The target is a NIF system FeS cluster assembly NifU N-terminal domain-containing protein from the Patescibacteria group.

Target sequence: MRGFYGEVILDHYRFPRNRGKIARADFHAEEENDFCGDMVEVSGIVKKGKIKEIKFRGKGCVISQAAASLLTCYAAKKSAAQIKKMGAEDMQKLLGINLSLTRLKCAELSLVTLKKALALKK

Starting nanobody, numbered sequentially along the chain: QVQLVESGGGLVQAGGSLRLSCAASGFTLDDEIVHWYRQAPGKEREWVAAILIFADSTHYADSVKGRFTISRDNAKNTVYLQMNSLKPEDTAVYYCNVYEIGSGRRPPQYWGQGTQVTVSA

Co-folded model of the target and the binder:
């Protein structure tokens, strides 16, 4: 693969942004994906209705881990409402590729996890 | 109305420089991915460069690495492509393209009309 797609995915897979876990987080969740067997955990802090800090941990394929890295960069400074509007097509745009239905589930894993974490927040 | 307007193209001698602008109106460039593409006559449109605004990162096609720089000006809602050490093979119409992230099922994408860059030997 040439051009934008391969460069971004490889960068965020090799050098993930926001990898880690936040102790005493305002929101936290994890999910596994039955289609690719990957796992993503998301944790973060909310201040003034916006995400102030967000981190992820995970195991899995290049797509799911690069997507988690990209999503956590995007999600910083966003509200829960802004995240709830996002869908699978947003994840394809972040990754810069069109994905099969099965691989789309891998790309969505971080988004599903983040939405779950934000829905469970007190 | 959402619009993208490219400018800054022109005729330049090989070895010269140009700076292209992509000015956005109707929305704010805060969290988008902005691409530059180019299309030479009789060729397919090819990707040149991208800026991931939300990640503050830039990426380039191999053919332009070290010569082209993409950047933005937050205050002017504009993305730039600085093109140095221009070669005749850089001759093309240059387009900017924006994907609006966070709009859900059908995120819109927007294209400008293009600006011509001609590099003479």
């Amino acid at each position: 693969m040439r051009g934008f797609y391969g460069e971004v995915i490889l960068d965020h897979y090799r050098f993930p942004r926001n990898r880690g876990k936040i102790a005493r987080a305002d929101f936290h969740a994890e999910e596994e994906n039955d289609f690719c067997g990957d796992m993503v955990e998301v944790s973060g802090i909310v201040k003034k209705g916006k995400i102030k800090e967000i981190k992820f941990r995970g195991k899995g394929c290049v797509i799911s881990q690069a997507a988690a890295s990209l999503l956590t960069c995007y999600a910083a400074k966003k509200s829960a409402a802004q995240i709830k509007k996002m869908g699978a097509e947003d994840m394809q745009k972040l990754l810069g590729i069109n994905l099969s239905l099965t691989r789309l589930k891998c790309a969505e894993l971080s988004l599903v996890t983040l939405k779950k974490a934000l829905a469970l927040k007190k | 109305q959402v619009q993208l307007v490219e400018s800054g193209g022109g005729l330049v001698q090989a070895g010269g420089s140009l700076r292209l602008s992509c000015a956005a109106s109707g929305f704010t460039l805060d969290d988008e991915i902005v691409h530059w593409y180019r299309q030479a006559p009789g060729k397919e449109r090819e990707w040149v460069a991208a800026i991931l605004i939300f990640a503050d990162s830039t990426h380039y096609a191999d053919s332009v690495k070290g010569r082209f720089t993409i950047s933005r000006d937050n205050a002017k809602n504009t993305v730039y492509l600085q093109m140095n050490s221009l070669k005749p093979e850089d001759t093309a119409v240059y387009y900017c393209n924006v994907y609006e992230i966070g709009s859900g099922r059908r995120p819109p994408q927007y294209w400008g009309q293009g600006t011509q860059v001609t590099v003479s030997a």

All structures and outcomes here were computed, and none was checked by experiment.

The first variant made the swap S103Y in the nanobody's CDR3, and predicted binding was essentially unchanged. The serine had hydrogen-bonded to the target's D90 through its backbone, and tyrosine did the same. The ring added no contact, and the starting design remained the current lead.

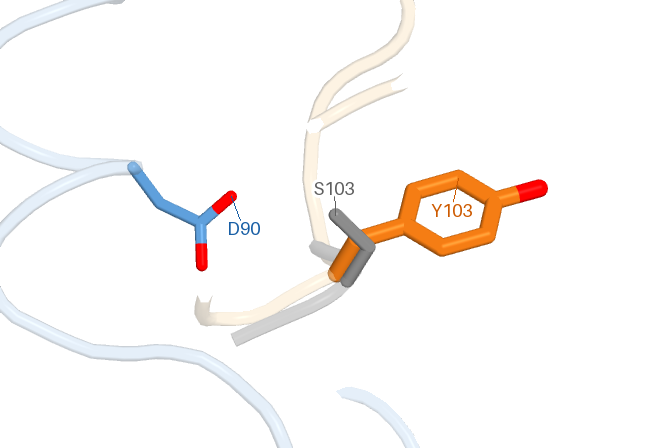
S103Y beside D90, with the old side chain in gray, the new one in orange and the target's residues in blue. Each close-up shows one of several predicted models, with close polar atoms joined by dashes; the text goes by what most predictions agree on, which may be fewer bonds.

Pairing L52K in CDR2 with G102R in CDR3 made predicted binding far weaker. L52 had rested against the target's F4 and V8, and G102 had made a backbone hydrogen bond to its D90. With long, positively charged side chains at both sites, the variant could not be placed reliably on the target, so there were no new contacts to interpret.

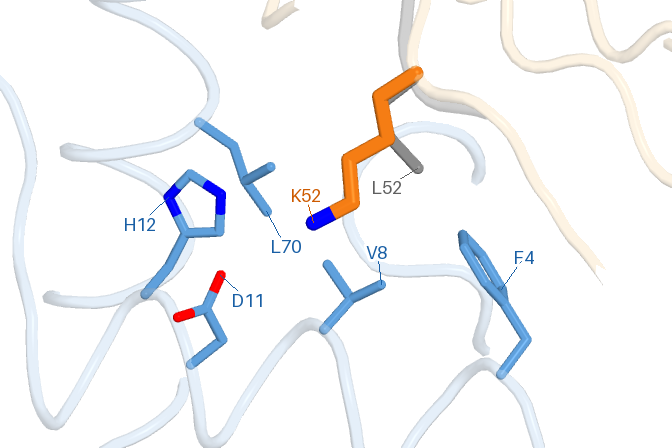
L52K near the target's F4, V8 and L70, with the variant laid onto the earlier design's pose.

L52K alone was also predicted to impair binding severely, again with no dependable binding arrangement. The target's F4 and V8 form a greasy patch on a helix, probably a costly place to bury a charge. The lysine was enough to cause a collapse, which left the effect of G102R unknown.

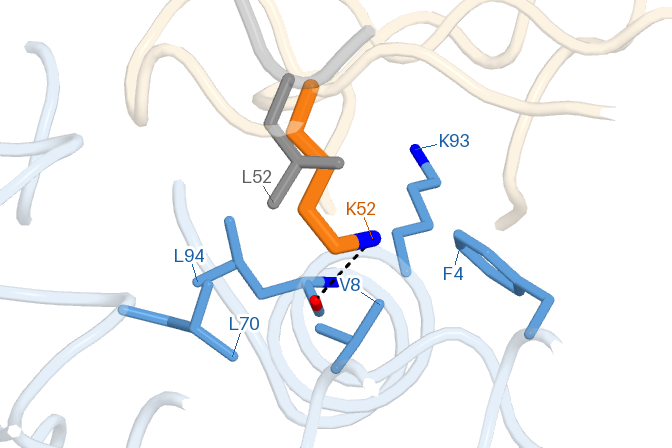
L52K with the target's F4, V8, L70, K93 and L94.

S103T was predicted to improve binding. Threonine kept the backbone bond to the target's D90 and added a hydrogen bond to K93, while the nanobody's framework residue W47 gained contact with E7. Serine has a hydroxyl too, but threonine's branched side chain may hold it in a more useful orientation. This variant became the current lead.

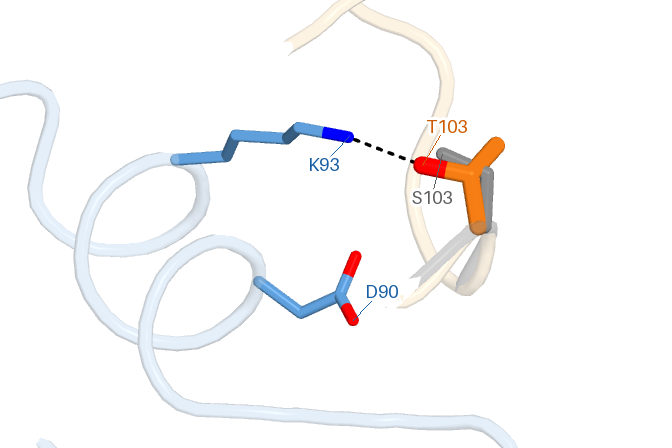
S103T beside the target's D90 and K93.

With D31G in CDR1 and R106Y in CDR3, predicted binding was weaker. Glycine gave up the aspartate's salt bridge to the target's K78 and only grazed Y74. R106 had lain against the target's E89 and bonded to it through the backbone, whereas tyrosine found no lasting contact. The nanobody's T103 also lost its bond to K93. Either swap could have been responsible, and neither was kept.

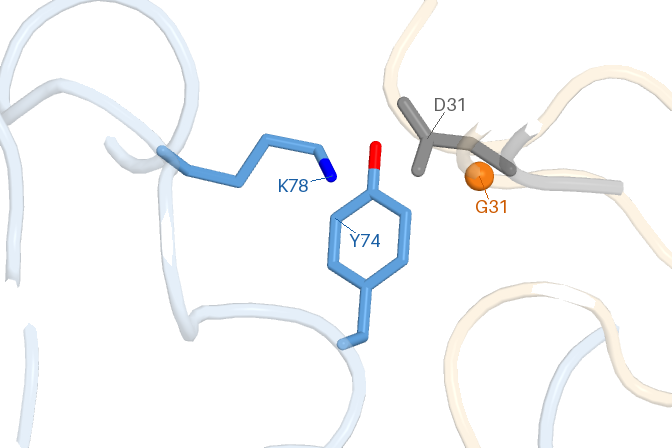
D31G near the target's Y74 and K78.

Next came Y99V and P107G, both in CDR3, and predicted binding was much stronger. Valine sat against the target's K93, as tyrosine had. Proline had leaned on that same lysine, while glycine formed a backbone hydrogen bond to it. A smaller side chain at 99 and a more flexible backbone at 107 may have let the loop settle better, even though R106 lost its bond to the target's E89. The swaps shared the credit and entered the current lead together.

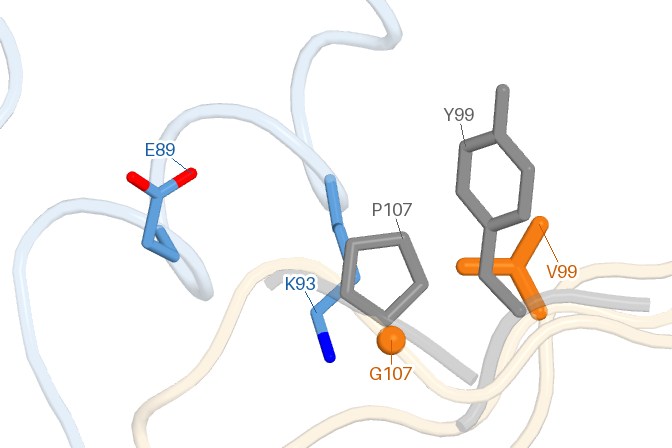
P107G and Y99V with the target's E89 and K93.

Combining D31N with the CDR2 swap S57I strengthened predicted binding. Asparagine stayed against the target's Y74 and replaced the salt bridge to K78 with a hydrogen bond. Serine 57 had scarcely reached the target, but isoleucine nestled against R17 and C73, plausibly adding nonpolar contact. Elsewhere, the nanobody's H59 gained a hydrogen bond to H12, and its D62 a salt bridge to R2. Both swaps were carried into the current lead, their separate effects unresolved.

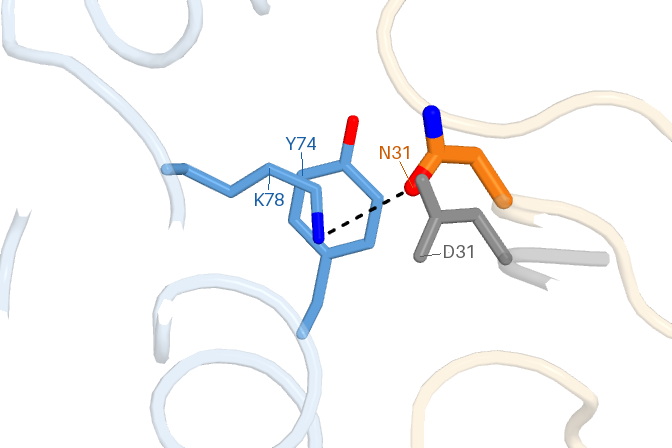
D31N beside the target's Y74 and K78.

L52M and F54S, both in CDR2, were predicted to impair binding. F54 had lain against the target's C73, Y74 and L94, whereas serine made a hydrogen bond to K78. Methionine 52 took up contact with C73 and Y74 but left F4, which the leucine had covered. The rearrangement apparently did not make up for the lost hydrophobic contacts, and the current lead stayed.

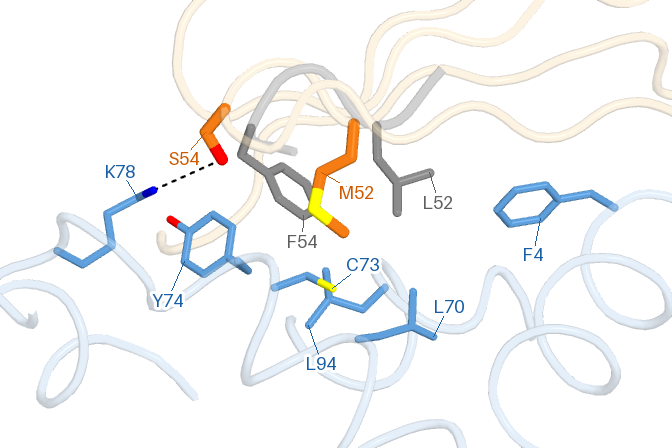
F54S and L52M among the target's F4, C73, Y74, K78 and L94.

Predicted binding fell sharply with I57Y and R106K. Tyrosine touched the target's R17 and C73 just as isoleucine had, and lysine rested on E89, which the arginine had by now only brushed. Those local contacts did not explain the drop. However, the nanobody's H59 lost its bond to H12 and D62 its salt bridge to R2, suggesting a shift along that edge of the interface.

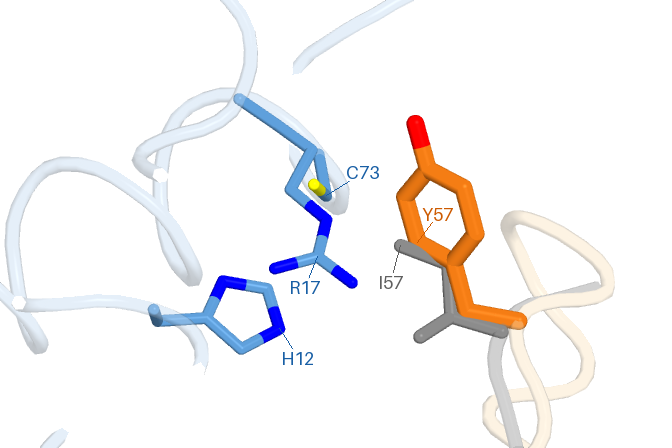
I57Y with the target's H12, R17 and C73.

G107A left predicted binding about where it was. Alanine lost the glycine's backbone hydrogen bond to the target's K93 and made only glancing contact there. That bond therefore seemed dispensable, and was unlikely to be the whole reason for the earlier gain from Y99V and P107G. The current lead kept its glycine.

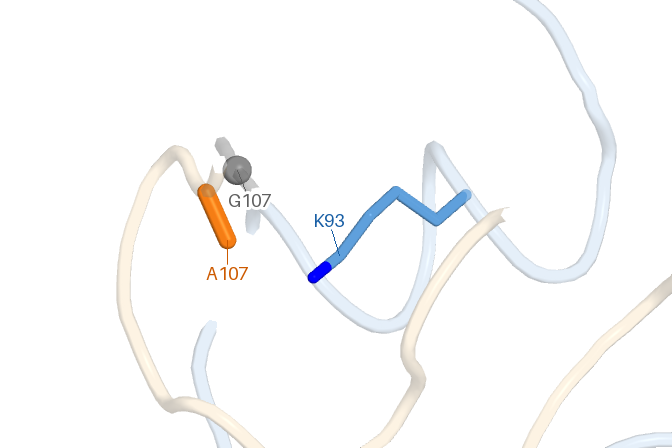
G107A beside the target's K93.

The CDR2 swaps A50W and A55L gave far weaker predicted binding. Alanine 50 had fitted against the target's F4, but tryptophan met Y5 and V8 instead. The nanobody's H35 also lost F4, and W47 lost G3 and E7. Leucine 55 made fuller contact with the target's C73 than alanine had. The large indole may have crowded the fit around F4, although it was never tested alone.

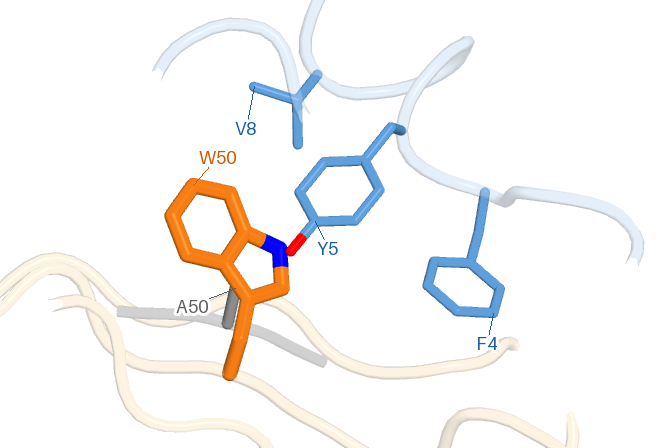
A50W near the target's F4, Y5 and V8.

I57F together with T103S was predicted to impair binding greatly. Phenylalanine kept the contacts with the target's R17 and C73 and reached H12, while the nanobody's H59 lost its bond to that histidine and D62 its salt bridge to R2. The same losses had accompanied tyrosine, hinting that a ring at 57 disturbs its neighbours. Serine 103 held on to D90 but lost K93, undoing an earlier gain, so both swaps may have contributed.

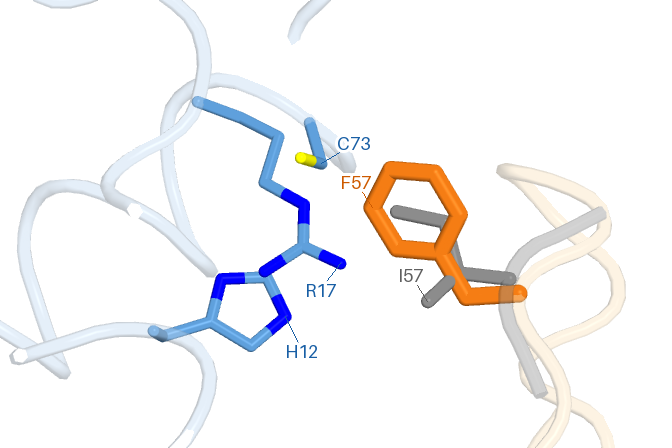
I57F with the target's H12, R17 and C73.

On its own, F54L made predicted binding much weaker. Leucine lost the ring's contacts with the target's C73, Y74 and L94 and merely skimmed K78. The nanobody's N31 also came away from Y74, and L52 from F4. Being hydrophobic was evidently not enough here, and the site probably needs phenylalanine's reach and flat shape.

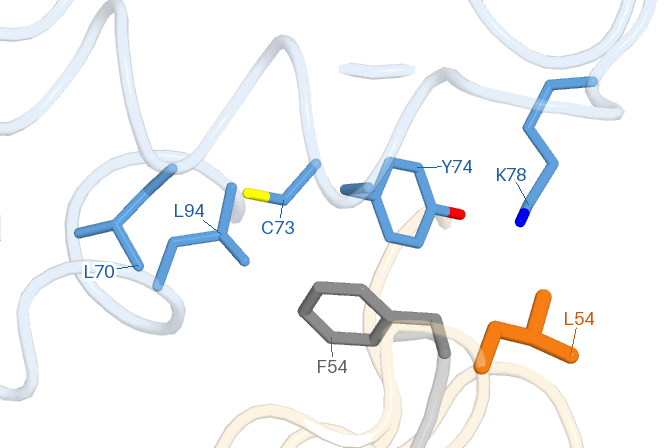
F54L among the target's L70, C73, Y74, K78 and L94.

Another single swap, H59R in CDR2, brought a large loss in predicted binding. Histidine had sat against the target's E7, V8 and D11 and hydrogen-bonded to H12. Arginine might seem a natural partner for the two acidic residues, yet it retained only V8, and the nanobody's W47 lost E7 as well. A compact polar ring appeared to suit this helix better than a long, charged side chain.

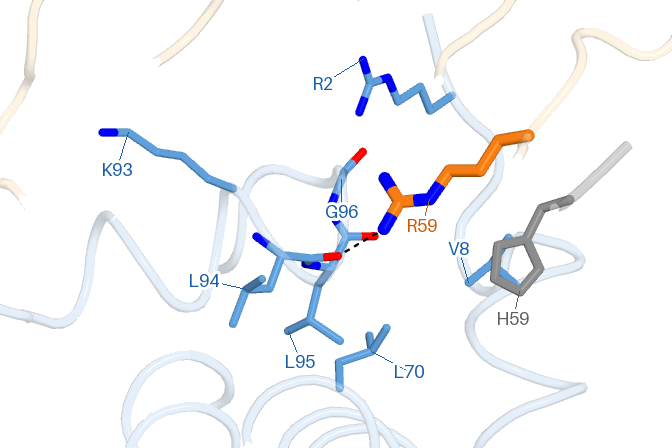
H59R with target residues including R2, V8, L70 and L94.

With A50I and V99E, predicted binding was far weaker. Isoleucine still touched the target's F4, and glutamate lay against K93 without forming a salt bridge. Meanwhile the nanobody's L52 lost F4, I33 moved from L94 to K93, and H59 traded its bond to H12 for one to D11. Extra bulk at 50 or a poorly paired charge at 99 could each have upset the fit.

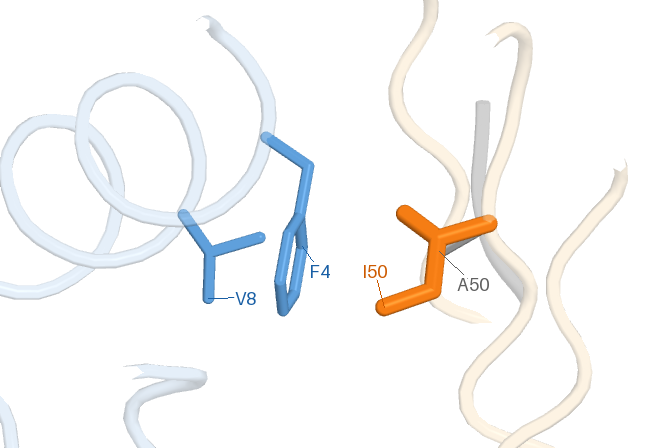
A50I beside the target's F4 and V8.

F54Y, paired with G104S in CDR3, weakened predicted binding. Tyrosine kept the target's C73 and Y74 but lost L94, perhaps because its hydroxyl suited that nonpolar spot poorly. Serine gave up the glycine's backbone bond to D90 and hardly reached E89, and the nanobody's G107 lost its bond to K93. With losses in both loops, neither swap could be singled out, and neither was kept.

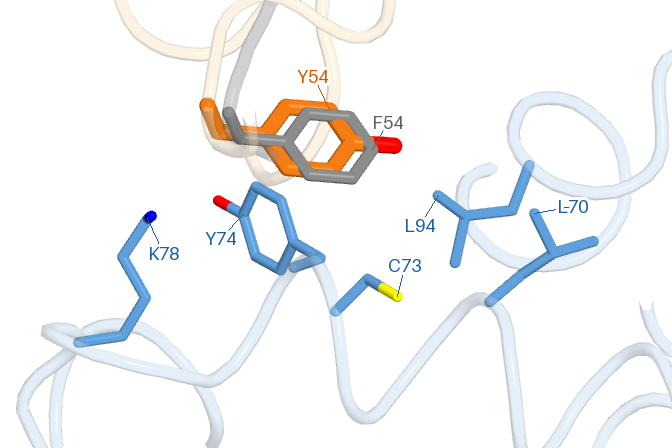
F54Y among the target's L70, C73, Y74, K78 and L94.

The best design overall carried D31N, S57I, Y99V, T103 from S103T, and P107G. Its predicted binding was much stronger than that of the starting nanobody, and its interface was modelled with confidence.

Final sequence: QVQLVESGGGLVQAGGSLRLSCAASGFTLDNEIVHWYRQAPGKEREWVAAILIFADITHYADSVKGRFTISRDNAKNTVYLQMNSLKPEDTAVYYCNVVEIGTGRRGPQYWGQGTQVTVSA

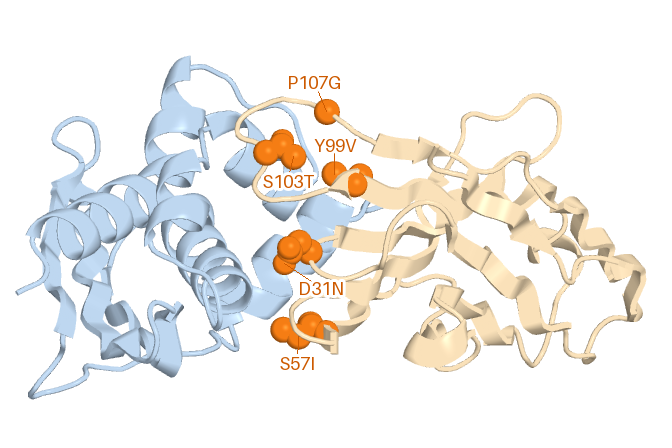
The final complex, with the target in pale blue, the nanobody in pale orange and the side chains that differ from the start as orange spheres.

Against this target, the predictions favor a close fit on two hydrophobic patches. The target's F4 was surrounded by the nanobody's H35, W47, A50 and L52, where the results point to a small residue at 50 and a nonpolar one at 52. The patch of C73, Y74 and L94 was best served by phenylalanine at 54, with I101 also covering Y74 and L94. Beside these, the predictions favor histidine at 59 for the helix bearing E7 to H12, and the best design used a branched aliphatic residue at 57 against R17 and C73 and a polar one at 31 to meet K78.

Around the target's D90 and K93, the predictions favor a CDR3 that bonds largely through its backbone, with glycines at 102 and 104, threonine at 103, valine at 99 and glycine or alanine at 107. The clearest swaps to avoid are lysine at 52, leucine at 54 and arginine at 59, each of which alone sharply weakened predicted binding. Bulk at 50, aromatic rings at 57 and glutamate at 99 also look unfavorable, though these were tried only alongside other swaps.